A Nanobody on the Helical Surface of ParG

The surface considered here lies on ParG from Nostocales, a small protein whose family helps partition plasmids at cell division. The nanobody covers a mostly helical patch, rich in charge of both signs and broken by small and greasy side chains. Acidic residues predominate, so a binder must satisfy or avoid negative charge while finding the few places where hydrophobic groups can rest. Everything said below about structure or binding was computed by predictive modelling; none of it was measured in a laboratory.

Target, ParG: MPCQNDGMAKPEDTVKLIIGKELKIRFKSLCVQAETDMSSVAKELIAAWCDEQERKIASGQPKKL

Starting nanobody: QVQLVESGGGLAQAGGSLRLSCAASGRSIRDYIMAWFRQPPGKEREFVAAGTGILGITYYADSVKGRFTISRDNAKNTVYLQMNSLKPEDTAVYYCAAKSYDGSRGYGDYAYWGQGTQVTVSS

Here is the predicted structure of the unmutated complex.
């Protein structure tokens, strides 16, 4: 049961990333050109990085896959 | 729900090439990490390659780097595995798989799977 118990909608989980003004402007502009948004791109990058880190850890043990 | 159907498997000679296809329906593959796995005879299923939807980030098992290429065509809602320089060791049932970006599943844990397509490489 989704919770509305506090009388206020709960915010989605977020992360504040300090990436600097120039990179932020460049990132936003390219996201717009790609018809996407910064959150979607960042989510994809983070998920891919996490998967690759886990895979590297697992591949240090023979035949674990 | 996304449904995945592999095709393009068959018999190849060592040094040859095959291209596998994974047709997706129900949802756009843009929203998923798409991957290929394989299960060699008598062995556990193993990771082969994966690619992301928006950025096209790809990564590969060491055993196939430089020989296999994962790609996608969002307009056809289809993922491909181009397999070059085939070796008898590449003999396996190949599976297409998908998962969302919600972070709930580890690198080898995928939510949606095709039925598999057999690839046999003879020497």
């Amino acid at each position: 049961m989704p919770c509305q118990n506090d009388g206020m909608a709960k915010p989605e989980d977020t992360v504040k990333l300090i990436i600097g003004k120039e990179l932020k402007i460049r990132f936003k502009s390219l996201c717009v050109q790609a018809e996407t948004d910064m959150s979607s791109v960042a989510k994809e990058l983070i998920a891919a990085w996490c998967d690759e880190q886990e895979r590297k850890i697992a591949s240090g043990q023979p035949k674990k896959l | 729900q996304v449904q995945l159907v592999e095709s393009g498997g068959g018999l190849a000679q060592a040094g040859g090439s095959l291209r596998l296809s994974c047709a997706a329906s129900g949802r756009s593959i843009r929203d998923y990490i798409m991957a290929w796995f394989r299960q060699p005879p008598g062995k556990e299923r193993e990771f082969v390659a994966a690619g992301t939807g928006i950025l096209g980030i790809t990564y590969y098992a060491d055993s196939v780097k430089g020989r296999f290429t994962i790609s996608r065509d969002n307009a056809k809602n289809t993922v491909y595995l181009q397999m070059n320089s085939l070796k008898p060791e590449d003999t396996a049932v190949y599976y297409c798989a998908a998962k969302s970006y919600d972070g709930s599943r580890g690198y080898g844990d995928y939510a949606y799977w095709g039925q598999g397509t057999q690839v046999t490489v003879s020497s």

Both chains are numbered sequentially as shown. The patch runs from the target's Val41 to Gln61. Glu44, Asp51, Glu52 and Glu54 supply negative charge, Lys43 and Arg55 positive charge, and Val41, Leu45, Ala47, Ala48 and Ala58 the nonpolar ground. The starting nanobody could not be placed on this patch with any confidence, so it was the first working design without a trustworthy set of contacts.

The first mutant carried leucine in place of Gly53, in CDR2, and arginine in place of Tyr110, in CDR3. It was expected to be a weaker binder than the starting design. Neither version gave a dependable placement, so the contacts cannot explain the difference, and the two edits cannot be separated. The starting design was kept.

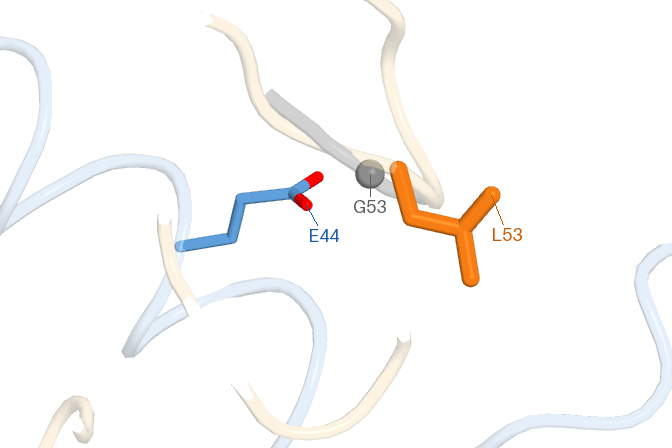
Leucine in place of Gly53, with the old side chain in gray, the new one in orange and the target's Glu44 in blue. Dashes in these pictures mark polar contacts in a single prediction; a bond that most other predictions lack is treated as absent in the text.

The next mutant had two CDR2 edits, arginine in place of Ile54 and aspartate in place of Tyr59. Together they were predicted to be advantageous. A placement now emerged in which the backbone of Arg54 hydrogen-bonded to the target's Glu44, while Asp59 formed a salt bridge with the target's Arg55 and packed against it. Asp59 also sat near Glu52, a like charge, but its attraction to Arg55 probably outweighed that cost. Both edits were carried forward, with their separate shares unknown.

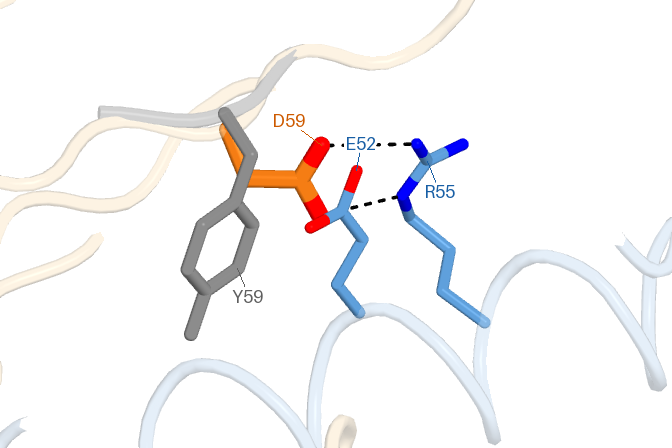
Aspartate in place of Tyr59, with the old binder laid onto the new pose and the target's Glu52 and Arg55 shown.

Glutamate in place of Gly56, also in CDR2, was tested next, and was predicted to be severely damaging. Gly56 had made only slight contact with the target's Glu44; with glutamate there, the confident placement disappeared. A bulkier, negatively charged side chain beside an acidic residue is a likely reason. Gly56 stayed.

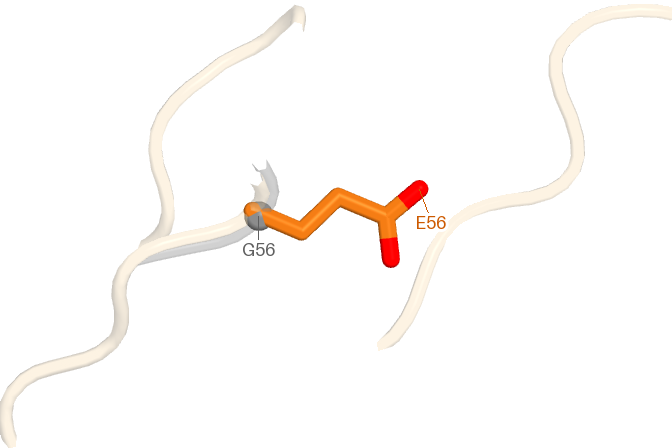
Glutamate in place of Gly56, with no target residue close enough to be drawn.

Lysine in place of Arg54 followed, and it was predicted to be tolerated, with essentially no change in binding. The hydrogen bond to the target's Glu44 came from the binder's backbone and survived the swap, which may be why one basic side chain served as well as the other. Asp59 no longer packed on the target's Arg55, though Lys65 of the framework also lost its unfavorable closeness to that residue. With no gain to justify a change, the working design kept Arg54.

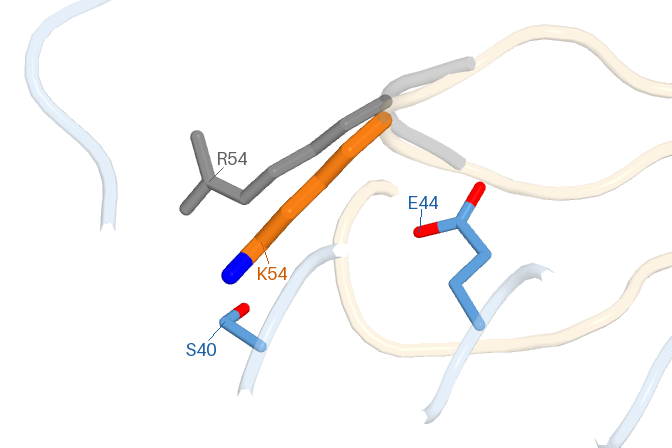
Lysine in place of Arg54, with the target's Ser40 and Glu44 shown.

Another mutant paired asparagine in place of Asp59 with serine in place of Gly106, in CDR3. It was expected to be a much weaker binder. Asp59 had held its salt bridge with the target's Arg55, and Gly106 had lightly touched Asp51 and Glu54; neither replacement had a reliable contact. Asparagine carries no charge to pair with arginine, a plausible part of the loss, but the serine may have contributed. The working design was unchanged.

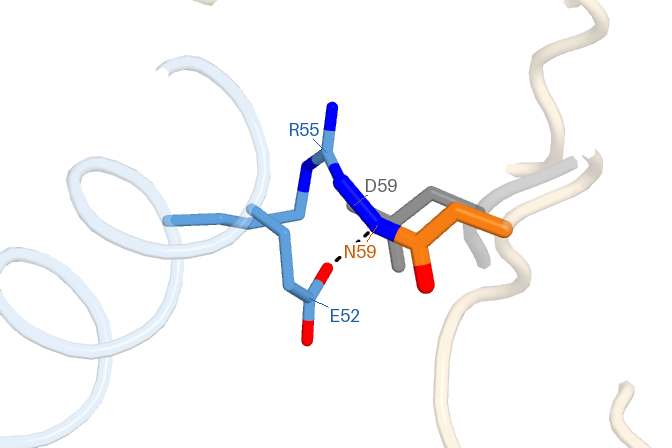
Asparagine in place of Asp59, with the target's Glu52 and Arg55 shown.

Methionine in place of Tyr101, in CDR3, was then tried alone, and the mutant was expected to be a stronger binder. The tyrosine had packed on the target's Lys43 and Glu44, whereas the methionine packed on Glu44 only. The contacts therefore do not explain the gain, beyond showing that an aromatic ring was not required here. Met101 joined Arg54 and Asp59 in the working design.

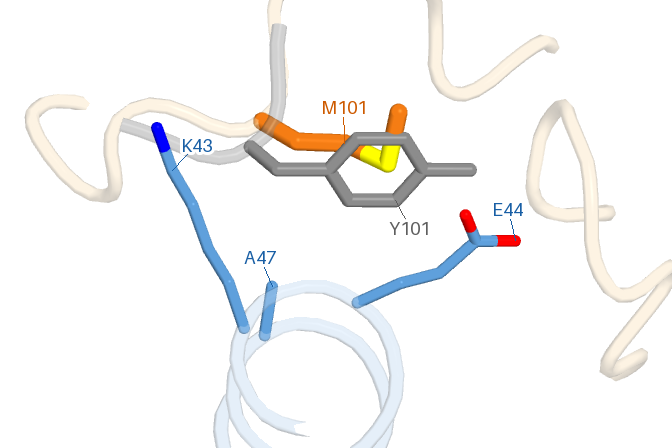
Methionine in place of Tyr101, with the target's Lys43, Glu44 and Ala47 shown.

Two neighbors in CDR2 changed next: phenylalanine in place of Thr52 and threonine in place of Gly53. The pair was predicted to be damaging. Thr52 had both hydrogen-bonded to and packed on the target's Glu44. Phe52 spread over Glu44, Ala47, Ala48 and Asp51 but lost the hydrogen bond, while Thr53 gained one to Glu44. Perhaps the large nonpolar ring suited this partly acidic spot poorly, though the edits were not tested apart. Neither was kept.

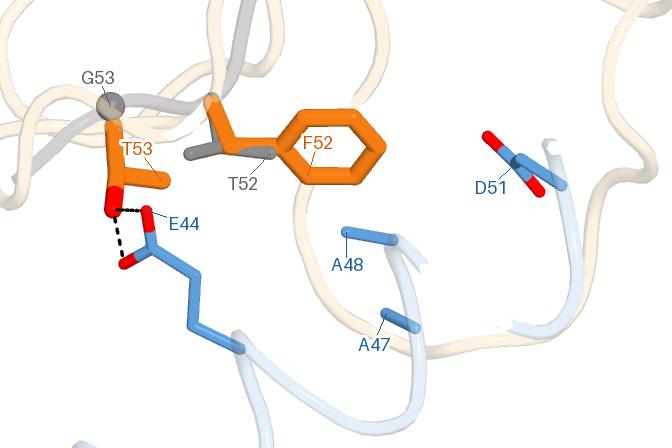
Phenylalanine in place of Thr52 and threonine in place of Gly53, with the target's Glu44, Ala47, Ala48 and Asp51 shown.

The following mutant combined valine in place of Gly53 with lysine in place of Tyr107, in CDR3. It was expected to be a far weaker binder. Tyr107 had packed on the target's Asp51, Glu54, Arg55 and Ala58, and its backbone had hydrogen-bonded to Glu54. No dependable contact remained at either edited position. Lysine's positive charge might have suited the two acids, but it lacks tyrosine's broad aromatic surface, a possible reason for the loss. Valine's share is unknown, and both edits were dropped.

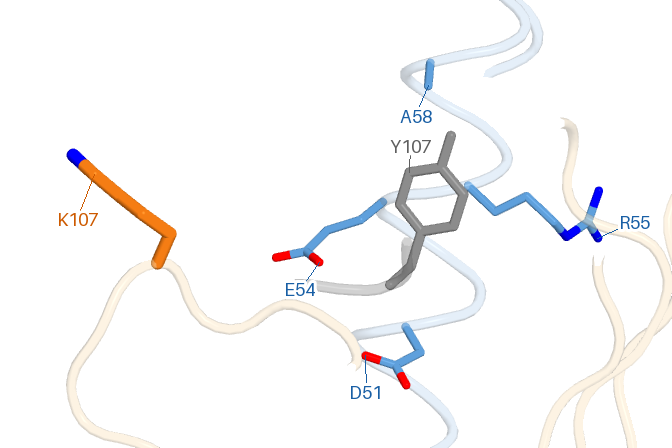
Lysine in place of Tyr107, with the mutant laid onto the earlier design's pose and the target's Asp51, Glu54, Arg55 and Ala58 shown.

Tyrosine in place of Asp59 and isoleucine in place of Tyr107 were tested together, and were predicted to be severely damaging. The first edit removed the charge that had paired with the target's Arg55; the second removed the aromatic ring resting across Asp51, Glu54, Arg55 and Ala58. Either loss could plausibly have undone the placement, which was no longer confident. The working design kept Asp59 and Tyr107.

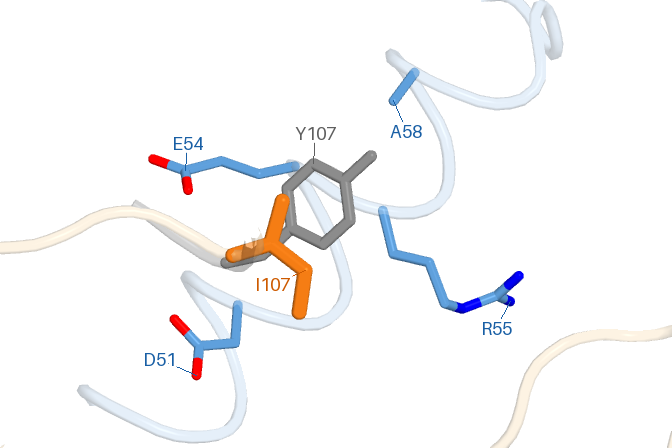
Isoleucine in place of Tyr107, with the target's Asp51, Glu54, Arg55 and Ala58 shown.

CDR2 was edited again, with threonine in place of Gly53 and proline in place of Leu55. This mutant, too, was expected to be a much weaker binder. Leu55 had packed on the target's Val41, Glu44 and Leu45, with a backbone hydrogen bond to Glu44, and all of this was lost from view. Proline offers less greasy surface than leucine, which may have mattered. Thr53 had earlier appeared in a mutant that kept its contacts, so it need not abolish the placement, but its effect here was not isolated. Gly53 and Leu55 were retained.

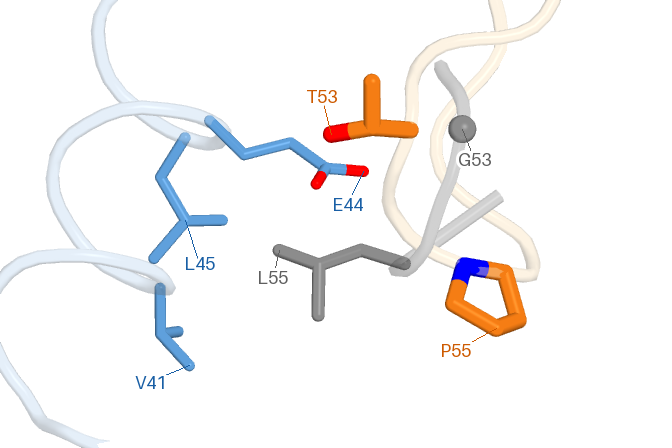
Proline in place of Leu55 and threonine in place of Gly53, with the mutant laid onto the earlier design's pose and the target's Val41, Glu44 and Leu45 shown.

In CDR1, threonine in place of Ile33 was examined as a single edit, and it was predicted to be advantageous. Ile33 had only brushed the target's Ala47 and Asp51, and Thr33 made no lasting contact at all. The benefit is thus not explained by what the side chain touched. Thr33 entered the working design.

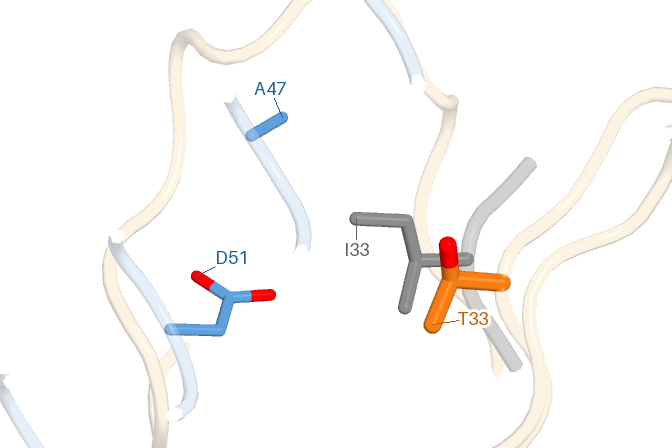
Threonine in place of Ile33, with the target's Ala47 and Asp51 shown.

A CDR3 pair came next, tyrosine in place of Gly103 and asparagine in place of Ser104. It was predicted to be severely damaging, even though Tyr103 packed on the target's Lys43, Glu44 and Ala47, where glycine had made only a glancing contact with Ala47. Position 104 had no steady contact before or after. The added bulk at 103 may have carried a cost that its new contacts did not repay, but the pair leaves this open. Both edits were set aside.

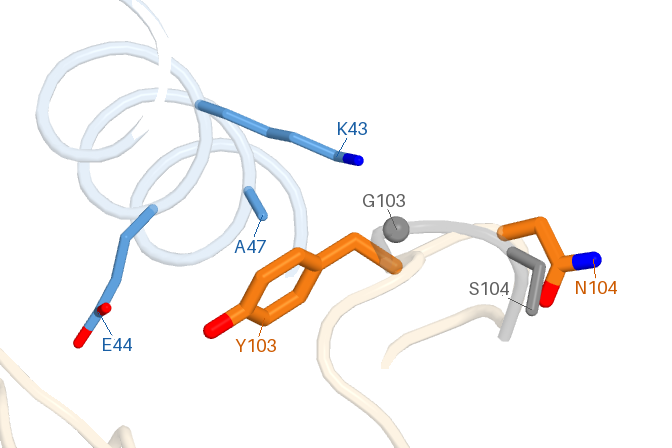
Tyrosine in place of Gly103 and asparagine in place of Ser104, with the target's Lys43, Glu44 and Ala47 shown.

Glutamate in place of Thr52 was tried by itself, and the mutant was expected to be a far weaker binder. Threonine had hydrogen-bonded to and packed on the target's Glu44; glutamate left no confident contact. Repulsion between two negative side chains is the likely reason. Thr52 remained.

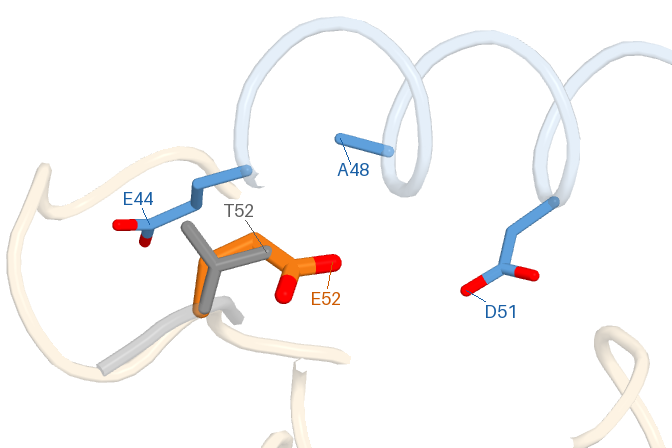
Glutamate in place of Thr52, with the target's Glu44, Ala48 and Asp51 shown.

Tryptophan in place of Gly106 was also a lone edit, and it was predicted to be severely damaging. The glycine had lightly met the target's Asp51 and Glu54, and with tryptophan the placement was lost. So large a side chain probably could not be accommodated where glycine had fitted. Gly106 was kept.

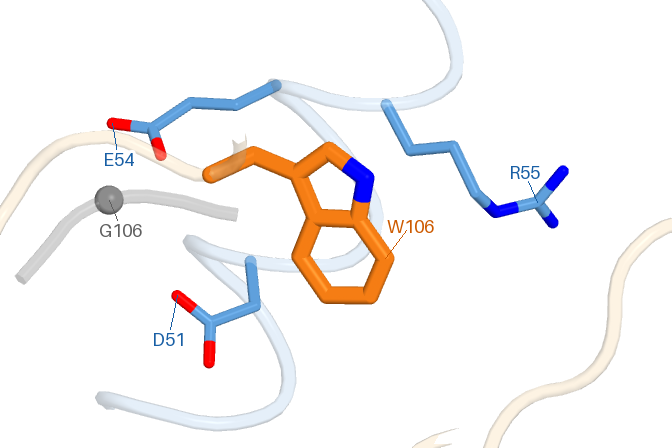
Tryptophan in place of Gly106, with the target's Asp51, Glu54 and Arg55 shown.

Valine in place of Leu55 and leucine in place of Tyr107 were then combined, and the mutant was expected to be a much weaker binder. Contacts could no longer be assigned with confidence at either position. Valine is smaller than leucine, and leucine lacks tyrosine's ring, so each edit may have weakened its own part of the interface. Their shares cannot be divided, and the working design stood.

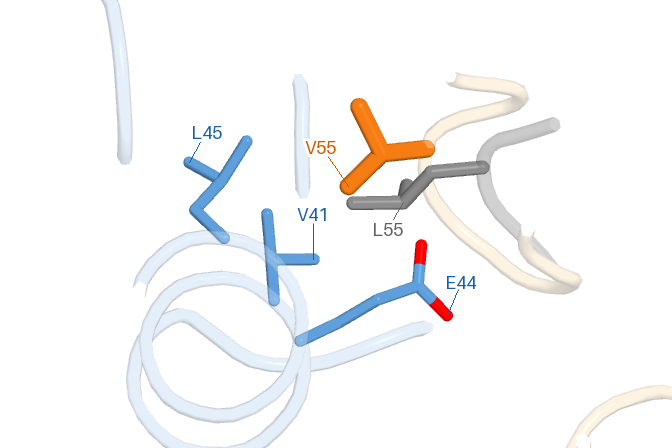
Valine in place of Leu55, with the target's Val41, Glu44 and Leu45 shown.

Two further CDR3 edits, asparagine in place of Ser104 and leucine in place of Gly108, were predicted to be advantageous together. Neither position held a steady target contact before or after. The one recorded gain was at Tyr107, which now packed on the target's Ala58 as well, too little to explain the result with confidence. Asn104 and Leu108 were both carried forward.

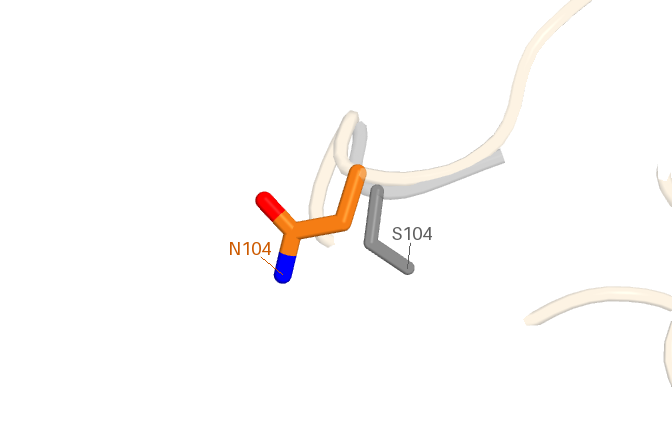
Asparagine in place of Ser104, with no target residue close enough to be drawn.

Phenylalanine in place of Leu55 and asparagine in place of Gly103 formed the next pair, which was predicted to be severely damaging. Phe55 kept its backbone hydrogen bond to the target's Glu44 and its packing on Val41 and Glu44, but exchanged Leu45 for Thr36. Asn103 lost glycine's slight touch on Ala47. Elsewhere, the binder's Asp62 lost its salt bridge with Arg55 and its hydrogen bond to Gln61, a plausible source of weakness that new contacts from Ile57 and Tyr60 did not offset. Neither edit was retained.

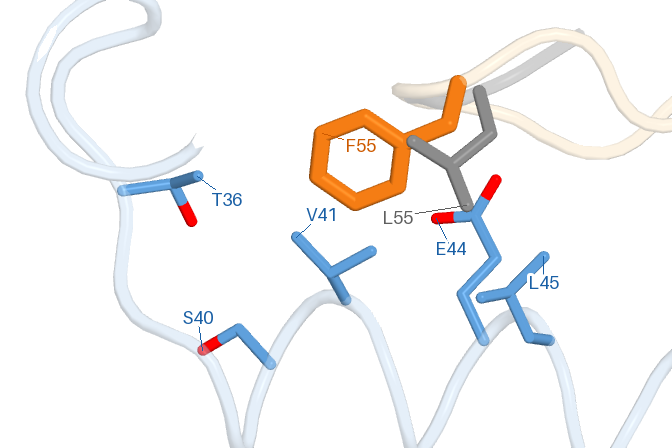
Phenylalanine in place of Leu55, with the target's Thr36, Ser40, Val41, Glu44 and Leu45 shown.

Glutamate in place of Asp59 was tested alone, and it was expected to be a far weaker binder. The longer acid kept the salt bridge with the target's Arg55, the packing on Glu52 and Arg55, and the nearness to Glu52's like charge. Asp102 even gained a salt bridge with Lys43. But Asp62 lost its links to Arg55 and Gln61, so the extra length may have disturbed the neighboring contacts. Asp59 stayed.

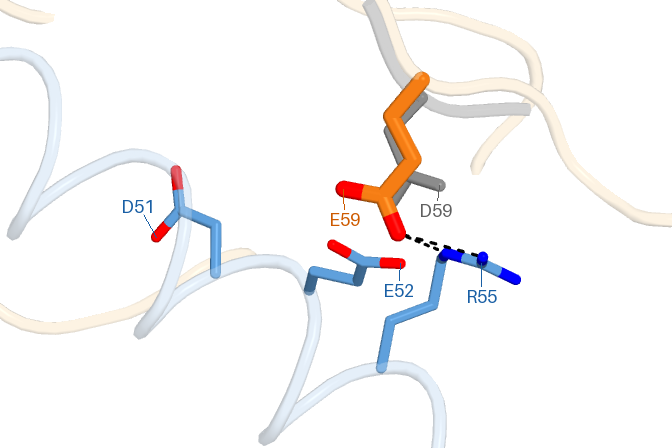
Glutamate in place of Asp59, with the target's Asp51, Glu52 and Arg55 shown.

The best design overall was therefore the one holding Thr33, Arg54, Asp59, Met101, Asn104 and Leu108. It was predicted to be a far stronger binder than the starting nanobody, with a confidently placed interface.

Final nanobody: QVQLVESGGGLAQAGGSLRLSCAASGRSIRDYTMAWFRQPPGKEREFVAAGTGRLGITDYADSVKGRFTISRDNAKNTVYLQMNSLKPEDTAVYYCAAKSMDGNRGYLDYAYWGQGTQVTVSS

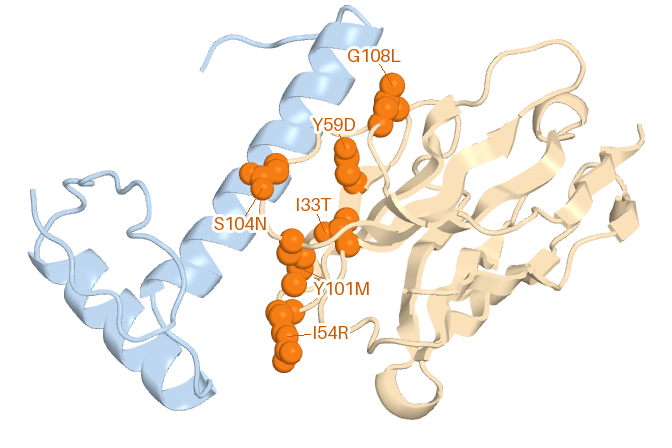
The whole final complex, with the target in pale blue, the binder in pale orange and the side chains that differ from the start as orange spheres.

Taken together, the predictions favored a binder that reads the charges on this patch of ParG closely. CDR2 carried much of the interface. At position 59 they favored aspartate, paired with the target's Arg55: glutamate alone was heavily penalized, and asparagine and tyrosine failed in pairs. Asp62 in the framework seemed to support the same arginine. Position 52 favored a small polar threonine beside Glu44, with glutamate clearly disfavored and phenylalanine doubtful. Position 55 favored leucine against Val41, Glu44 and Leu45, although valine, proline and phenylalanine were each tested only alongside another edit. At 54, arginine and lysine were interchangeable.

In CDR3, Tyr107 appeared to be the main aromatic anchor, spanning Asp51, Glu54, Arg55 and Ala58. Lysine, isoleucine and leucine all fared badly there, though never alone. Met101 was preferred to tyrosine, and Lys99 added a salt bridge with Asp51. The gains from Thr33 and from the pair Asn104 and Leu108 came without direct contacts to explain them.

What the predictions disfavored most clearly was added negative charge near Glu44 and added bulk at tight glycines. Gly56 did not accept glutamate, nor Gly106 tryptophan. Larger residues at Gly53 and Gly103 appeared only in unsuccessful pairs, so caution there is reasonable but not proven. New contacts were no guarantee of a better prediction: an edit also had to leave the surrounding network intact.